Designing a minibinder for a Saliphagus DUF433 protein

A surface that mixes oily and charged side chains poses a chemical problem: a binder must cover the hydrophobic parts without stripping water from polar groups it cannot pair with. The site on this target, a DUF433 domain-containing protein from Saliphagus, presented such a mixture across helices and loops.

Target sequence: MTITSDEEVLGGEPRIEGTRIAVRHVAGKVIDAGHPPAYVADQLDCSLASVYEALSYYYDNPEEMRAADRANAAAFERVRDSSIKPKEPIS

Starting minibinder, 67 residues: SKIDRVIRPDPAVKPLYEVVFFPDENGKGNALIMLAGFIDQIIPDITEEEAREIARRYGIKFRNYWQ

Predicted starting complex, target first:
Amino acid sequence: MTITSDEEVLGGEPRIEGTRIAVRHVAGKVIDAGHPPAYVADQLDCSLASVYEALSYYYDNPEEMRAADRANAAAFERVRDSSIKPKEPIS
Amino acid sequence: SKIDRVIRPDPAVKPLYEVVFFPDENGKGNALIMLAGFIDQIIPDITEEEAREIARRYGIKFRNYWQ
């Protein structure tokens, strides 16, 4: 069993056991960025089997994955919105 | 000392890290240590130079969000 969750690690996000590599990190690289699973396994220094287990978890748990994405996006937007934008041109 | 509070990025996944700086007032702001597009750590109330030093210290990418 290589996918685990612990409240103390990554806020309880599902991850490859023994690492800080979350399922959504693997999905981001393979699905969103289009990298081959073997390339991602090499880049992350983990087994190809672990990459496929992470992808299997992602596809088996769509609501959990969507909730994690929404939480991350909300946190990012809060930081962005509190930031001072560059001065915009005024006609 | 704010830099000293950063949890060391895992070297096994270093290529997935990026420091994104969000400026506030007087050259201060928030540095977000991103991992594969997701927030790993938020370092508040630091200068852009301090955020760049975090990136340099750990060999990870840096960008100012608005640039």

All structures and binding outcomes here were computed, and none was measured. Each variant was made from the incumbent, the best design so far, and its edits were kept only if it came out ahead. Edits always refer to binder residues.

The first variant was Gly37→Pro + Trp66→Tyr, both in loops. The glycine had grazed target Asn72, while the tryptophan lay against target Arg80, Ser83, Lys85 and Pro86 and hydrogen-bonded to Ser83. The pair was predicted to improve binding and became the incumbent. Tyr66 kept that bond and the Lys85 and Pro86 contacts, and Pro37 gained a backbone hydrogen bond to Asn72, although binder Pro23 lost its bond to Ser83. Proline may have stiffened the loop usefully, but neither edit was tested alone.

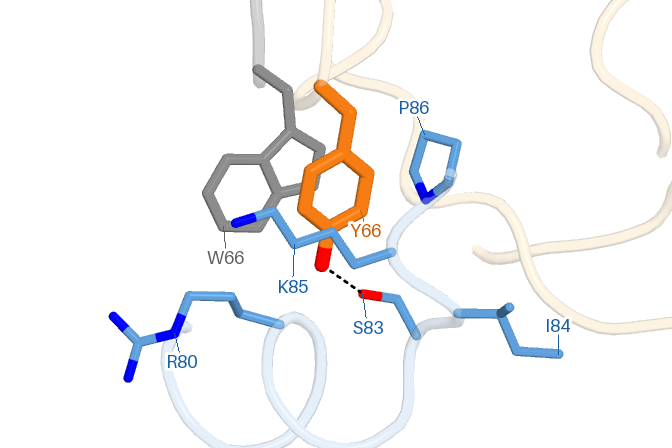
Trp66→Tyr beside target Arg80, Ser83, Lys85 and Pro86, with the old side chain gray, the new one orange and target residues blue. The close-ups each come from a single predicted structure, whose polar contacts are dashed; the text counts only contacts that most of the models share.

Tyr65→Arg replaced a loop ring that rested on target Phe76 and Arg80. It came out behind in the prediction. The arginine lost Phe76 and brought its positive charge close to Arg80, probably trading aromatic packing for repulsion.

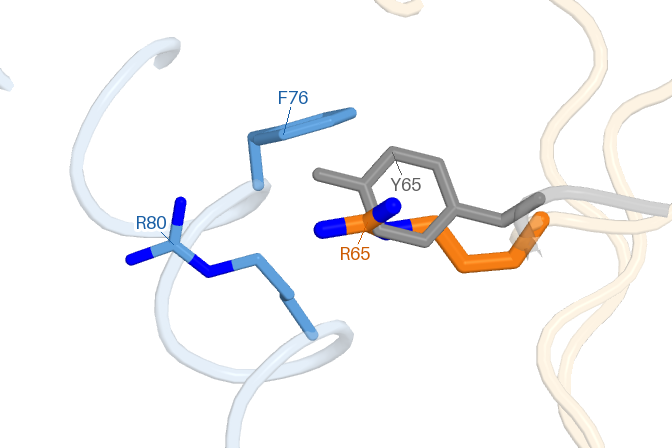
Tyr65→Arg with target Phe76 and Arg80.

Gln41→Val + Tyr66→Glu changed a strand residue that brushed target Arg20 and the tyrosine contacting target Ser83, Lys85 and Pro86. Predicted binding was greatly diminished. The binder could not be placed reliably, so loss of the ring's packing was only a possible explanation.

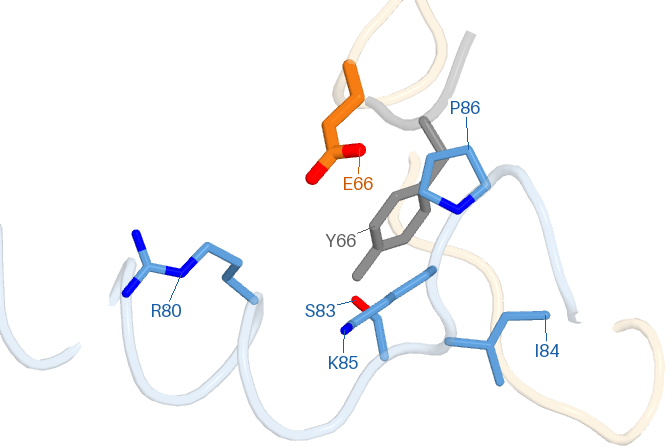
Tyr66→Glu with target Arg80 and Ser83 through Pro86.

In Leu16→Asp + Phe22→Tyr, the helix leucine had lightly touched target Lys29 and Gln43, and the strand phenylalanine had nestled among target Phe76, Val79, Arg80 and Ser83. The variant was predicted to destabilize the complex. Asp16 formed a salt bridge with Lys29 and a hydrogen bond to target His25, but Tyr22 lost Phe76, and binder Val13 left target Leu44. The polar gains apparently did not repay the lost hydrophobic packing.

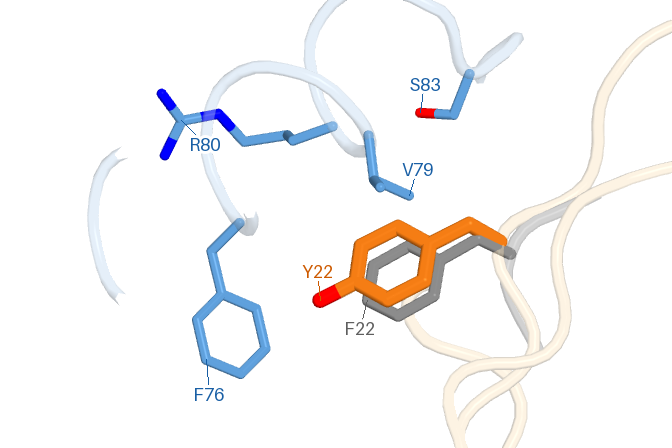
Phe22→Tyr among target Phe76, Val79, Arg80 and Ser83.

Ala12→Gly + Pro15→Arg altered the binder's first helix, where the alanine met target Asp45 and the proline had no steady partner. This variant came out ahead in the prediction, and both edits were carried forward. Gly12 only skimmed Asp45, Arg15 just reached target Gln43, and binder Asp10 settled against target Arg20. Removing a proline may have let the helix adjust, though these light contacts did not establish a cause.

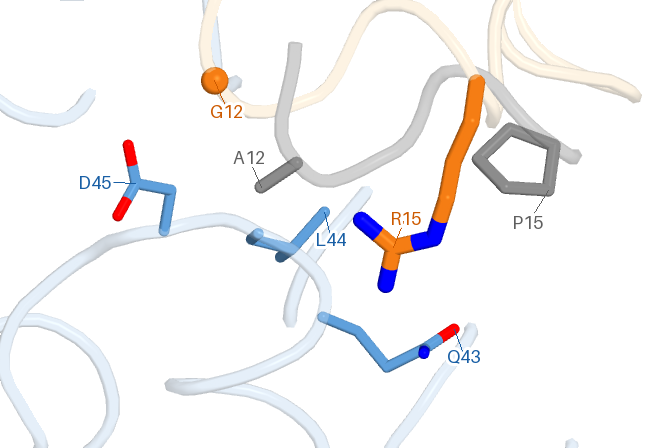
Ala12→Gly + Pro15→Arg near target Gln43, Leu44 and Asp45.

Arg8→Lys + Phe22→Val changed a loop residue at the fringe of target Arg20 and the ring lying on target Phe76, Val79, Arg80 and Ser83. Together they were predicted to impair binding. Lys8 remained peripheral, while Val22 reached only Val79, suggesting that valine was too short to cover the patch.

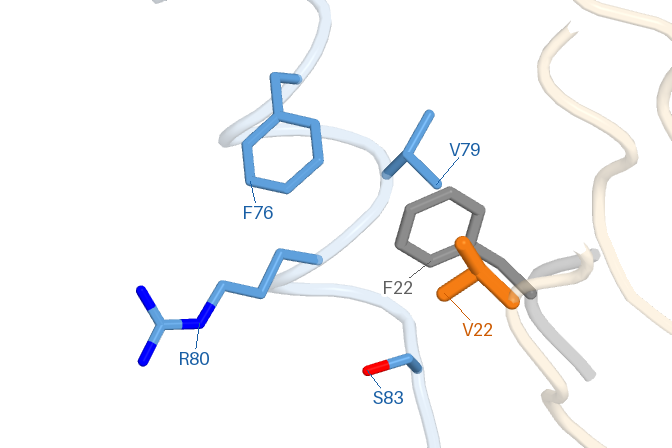
Phe22→Val with target Phe76, Val79, Arg80 and Ser83.

Phe38→Pro edited the third strand, where the ring leaned on target Arg24, His25 and Gly28. The variant fell far behind in the prediction. Pro38 touched target Ala22 instead, and binder Pro37 lost its backbone bond to target Asn72. Proline lacks both an aromatic surface and a backbone NH, so packing and strand geometry may both have suffered.

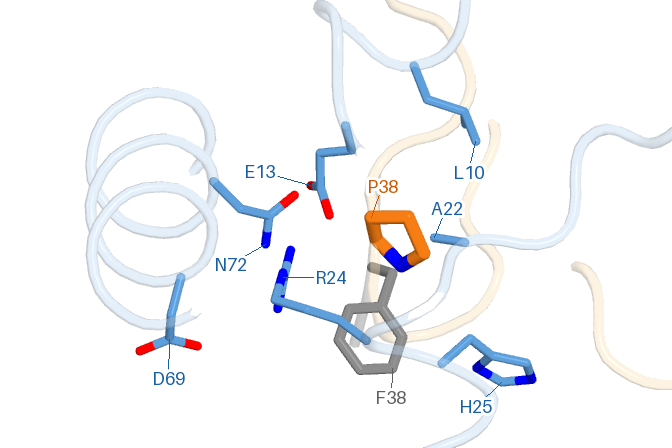
Phe38→Pro near target Ala22, Arg24, His25 and Asn72.

Pro9→Asp changed a loop residue with no lasting target contact. It was predicted to destabilize the complex severely. Asp9 found no partner either, but the binder shifted: its Ile7 and Asp10 left target Arg20, and its Val13 left target Leu44. The proline probably shaped the loop that positioned these neighbors.

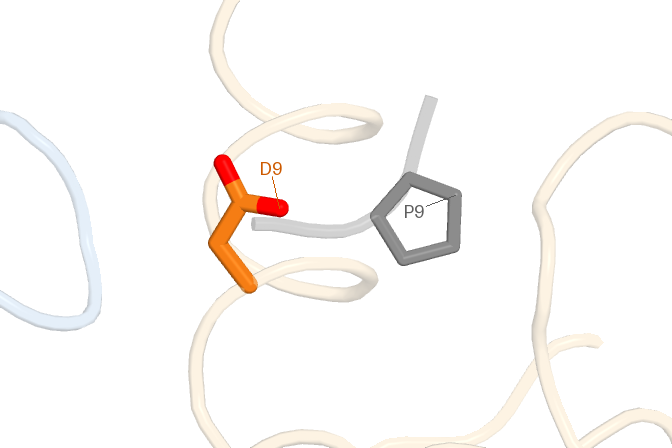
Pro9→Asp, with the old binder laid onto the new pose and no target residue near enough to draw.

Ile7→Met + Leu32→Gln replaced a loop contact with target Arg20 and a second-strand contact with target Phe76 and Val79. The prediction put this pair far behind. Met7 still met Arg20, whereas Gln32 kept only Val79. A polar amide on that hydrophobic helix face was the likelier cause, though it was not isolated.

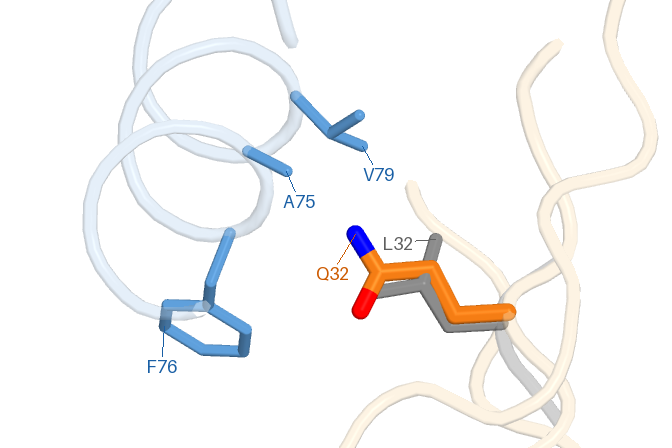
Leu32→Gln facing target Ala75, Phe76 and Val79.

Val13→Leu + Phe38→Tyr enlarged a helix residue touching target Leu44 and the ring against target Arg24, His25 and Gly28. The combination was predicted to diminish binding. Leu13 added target Ile21, but Tyr38 lost Gly28 and binder Asp10 lost target Thr19. The extra bulk may have disturbed the fit at either position.

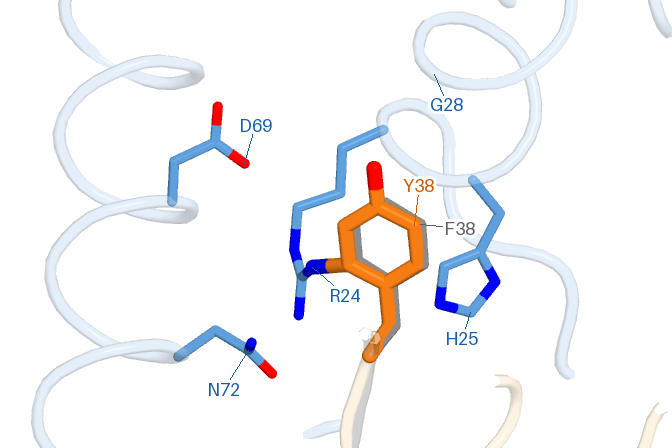
Phe38→Tyr near target Arg24, His25 and Gly28.

Leu16→Asp was then made alone, with the leucine now resting against target Gln43. It was predicted to impair binding. The salt bridge to target Lys29 formed again, but perhaps could not offset the cost of dehydrating the charges and losing leucine's packing and helix preference.

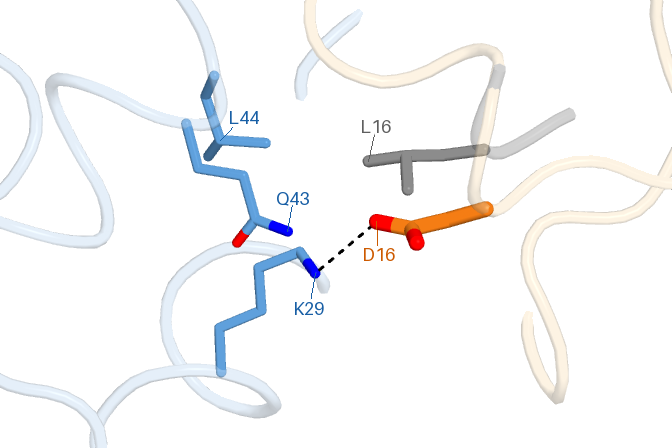
Leu16→Asp with target Lys29, Gln43 and Leu44.

Phe22→Lys + Asp40→Glu changed the ring covering target Phe76, Val79, Arg80 and Ser83, along with the strand aspartate salt-bridged to target Arg20. The complex was predicted to be strongly destabilized, and no dependable arrangement emerged. Lysine plausibly suited neither the hydrophobic patch nor nearby Arg80, although the longer acid may also have contributed.

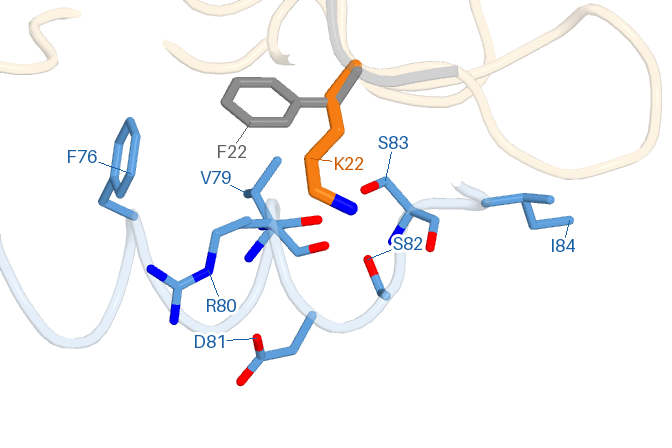
Phe22→Lys, laid onto the earlier design's pose, with target Phe76 and Val79 through Ile84.

Asp24→Glu lengthened a first-strand residue that had only glancing contact with target Ser82 and Ile84. Predicted binding was essentially unchanged, and the incumbent stayed. Glu24 hydrogen-bonded to Ser82, perhaps merely replacing equally good bonds to water.

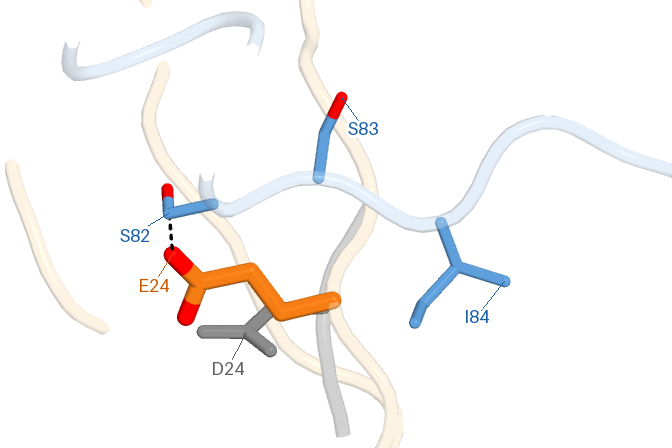
Asp24→Glu beside target Ser82, Ser83 and Ile84.

Leu35→Gln replaced a second-strand leucine lying against target His25. The edit was predicted to boost binding and joined the incumbent. Gln35 hydrogen-bonded to His25, and binder Tyr17 also met that ring. Binder Phe38 gained target Ala22, while binder Ile39 exchanged packing against target Ala75 for Asn72. The amide likely suited histidine's ring nitrogens better than a hydrocarbon had.

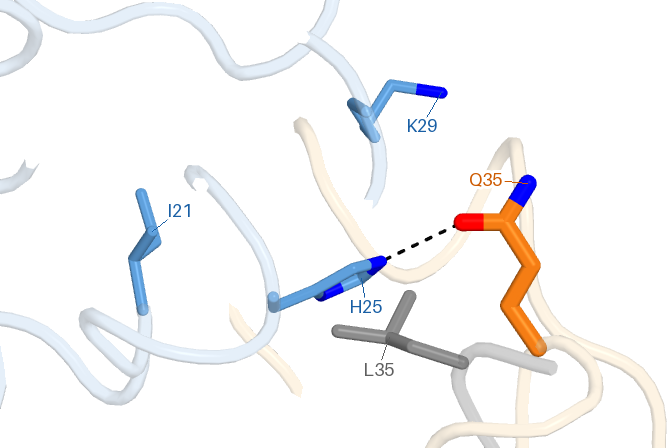
Leu35→Gln with target Ile21, His25 and Lys29.

In Phe22→His + Gln41→Asp, the old ring had spanned target Phe76, Val79, Arg80 and Ser83, and the glutamine had scarcely reached target Arg20. This variant was predicted to impair binding greatly. Its placement was too uncertain to read contacts from. Histidine may have been too polar for the patch, but the aspartate could not be excluded as a cause.

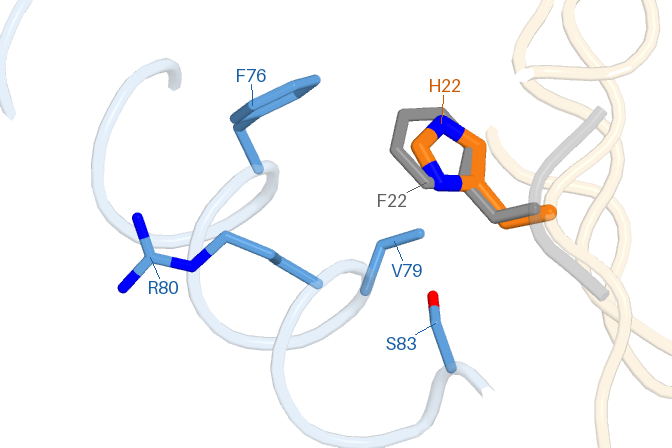
Phe22→His among target Phe76, Val79, Arg80 and Ser83.

Arg15→Met + Phe38→Ile replaced an arginine by then hydrogen-bonded to the backbone of target Gln43 and the ring contacting target Ala22, Arg24 and His25. The pair came out behind in the prediction. Met15 had no steady partner, Ile38 exchanged Ala22 for target Glu13, and binder Tyr17 lost His25. Either the missing hydrogen bond or the loss of a flat ring could have been responsible.

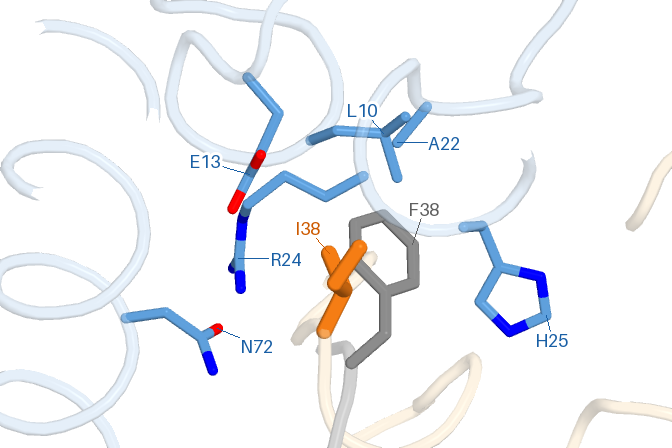
Phe38→Ile near target Glu13, Ala22, Arg24 and His25.

Leu32→Arg + Gln35→Arg changed the leucine on target Phe76 and Val79 and the glutamine bonded to target His25. Predicted binding was sharply diminished, with no trustworthy model of the complex. Positive charges were plausibly ill suited both to the hydrophobic patch and to the surroundings of target Arg24 and Lys29.

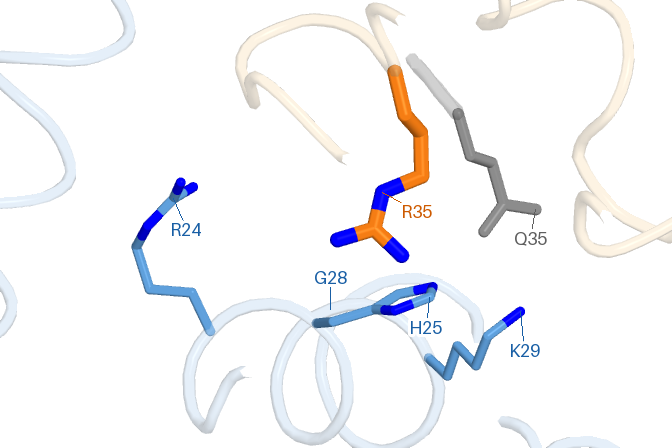
Gln35→Arg with target Arg24, His25, Gly28 and Lys29.

Phe38→Pro was also made in the incumbent carrying Gln35, where the ring met target Ala22, Arg24 and His25. It again came out far behind in the prediction. Pro38 touched target Glu13 and Ala22, and binder Gln35 and Pro37 gained backbone hydrogen bonds to His25. However, binder Asp10 lost its packing against target Thr19 and Arg20, and binder Tyr17 left His25. The new bonds apparently could not replace the ring and the fit around it.

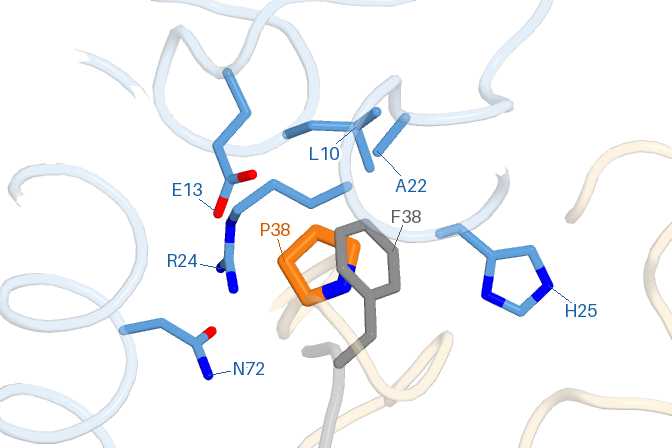
Phe38→Pro with target Glu13, Ala22, Arg24 and His25.

The best design overall carried Ala12→Gly + Pro15→Arg + Leu35→Gln + Gly37→Pro + Trp66→Tyr. It came out far ahead of the start in the prediction, with a confidently modelled interface.

Final sequence: SKIDRVIRPDPGVKRLYEVVFFPDENGKGNALIMQAPFIDQIIPDITEEEAREIARRYGIKFRNYYQ

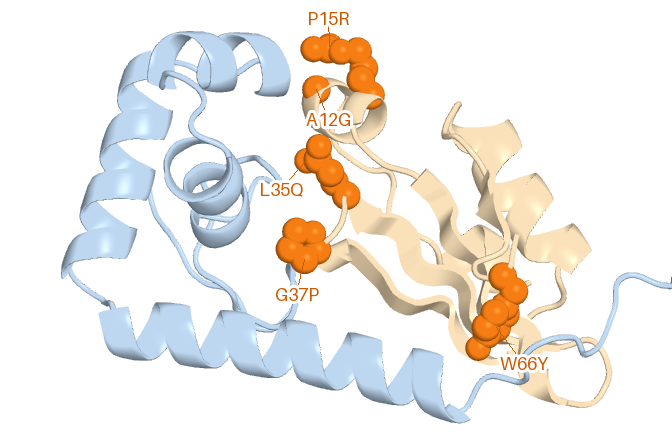
The whole final complex, with the target pale blue, the binder pale orange and side chains that differ from the start as orange spheres.

Against this target, the predictions favored hydrophobic cover for Phe76 and Val79, supplied by binder Phe22, Leu32 and Tyr65 with help from Met34, Ile39 and Ile42. Every variant replacing one of the first three fell behind, although only Tyr65 was edited alone. Around target Arg24 and His25, they favored phenylalanine at binder position 38 beside a hydrogen-bonding glutamine at 35.

The favored design also held backbone bonds from binder Pro23 to target Ile84 and from binder Pro37 and Ile39 to target Asn72. Its Asp40 paired with target Arg20, its Arg15 bonded to the backbone of target Gln43, and its Tyr66 lay along target Ser83 through Pro86. The predictions argued against smaller, polar or charged replacements on the hydrophobic patch, especially positive charge near target Arg80, and against aspartate at binder position 16 or proline at 38. They also favored keeping binder Pro9, even though it made no steady contact with the target.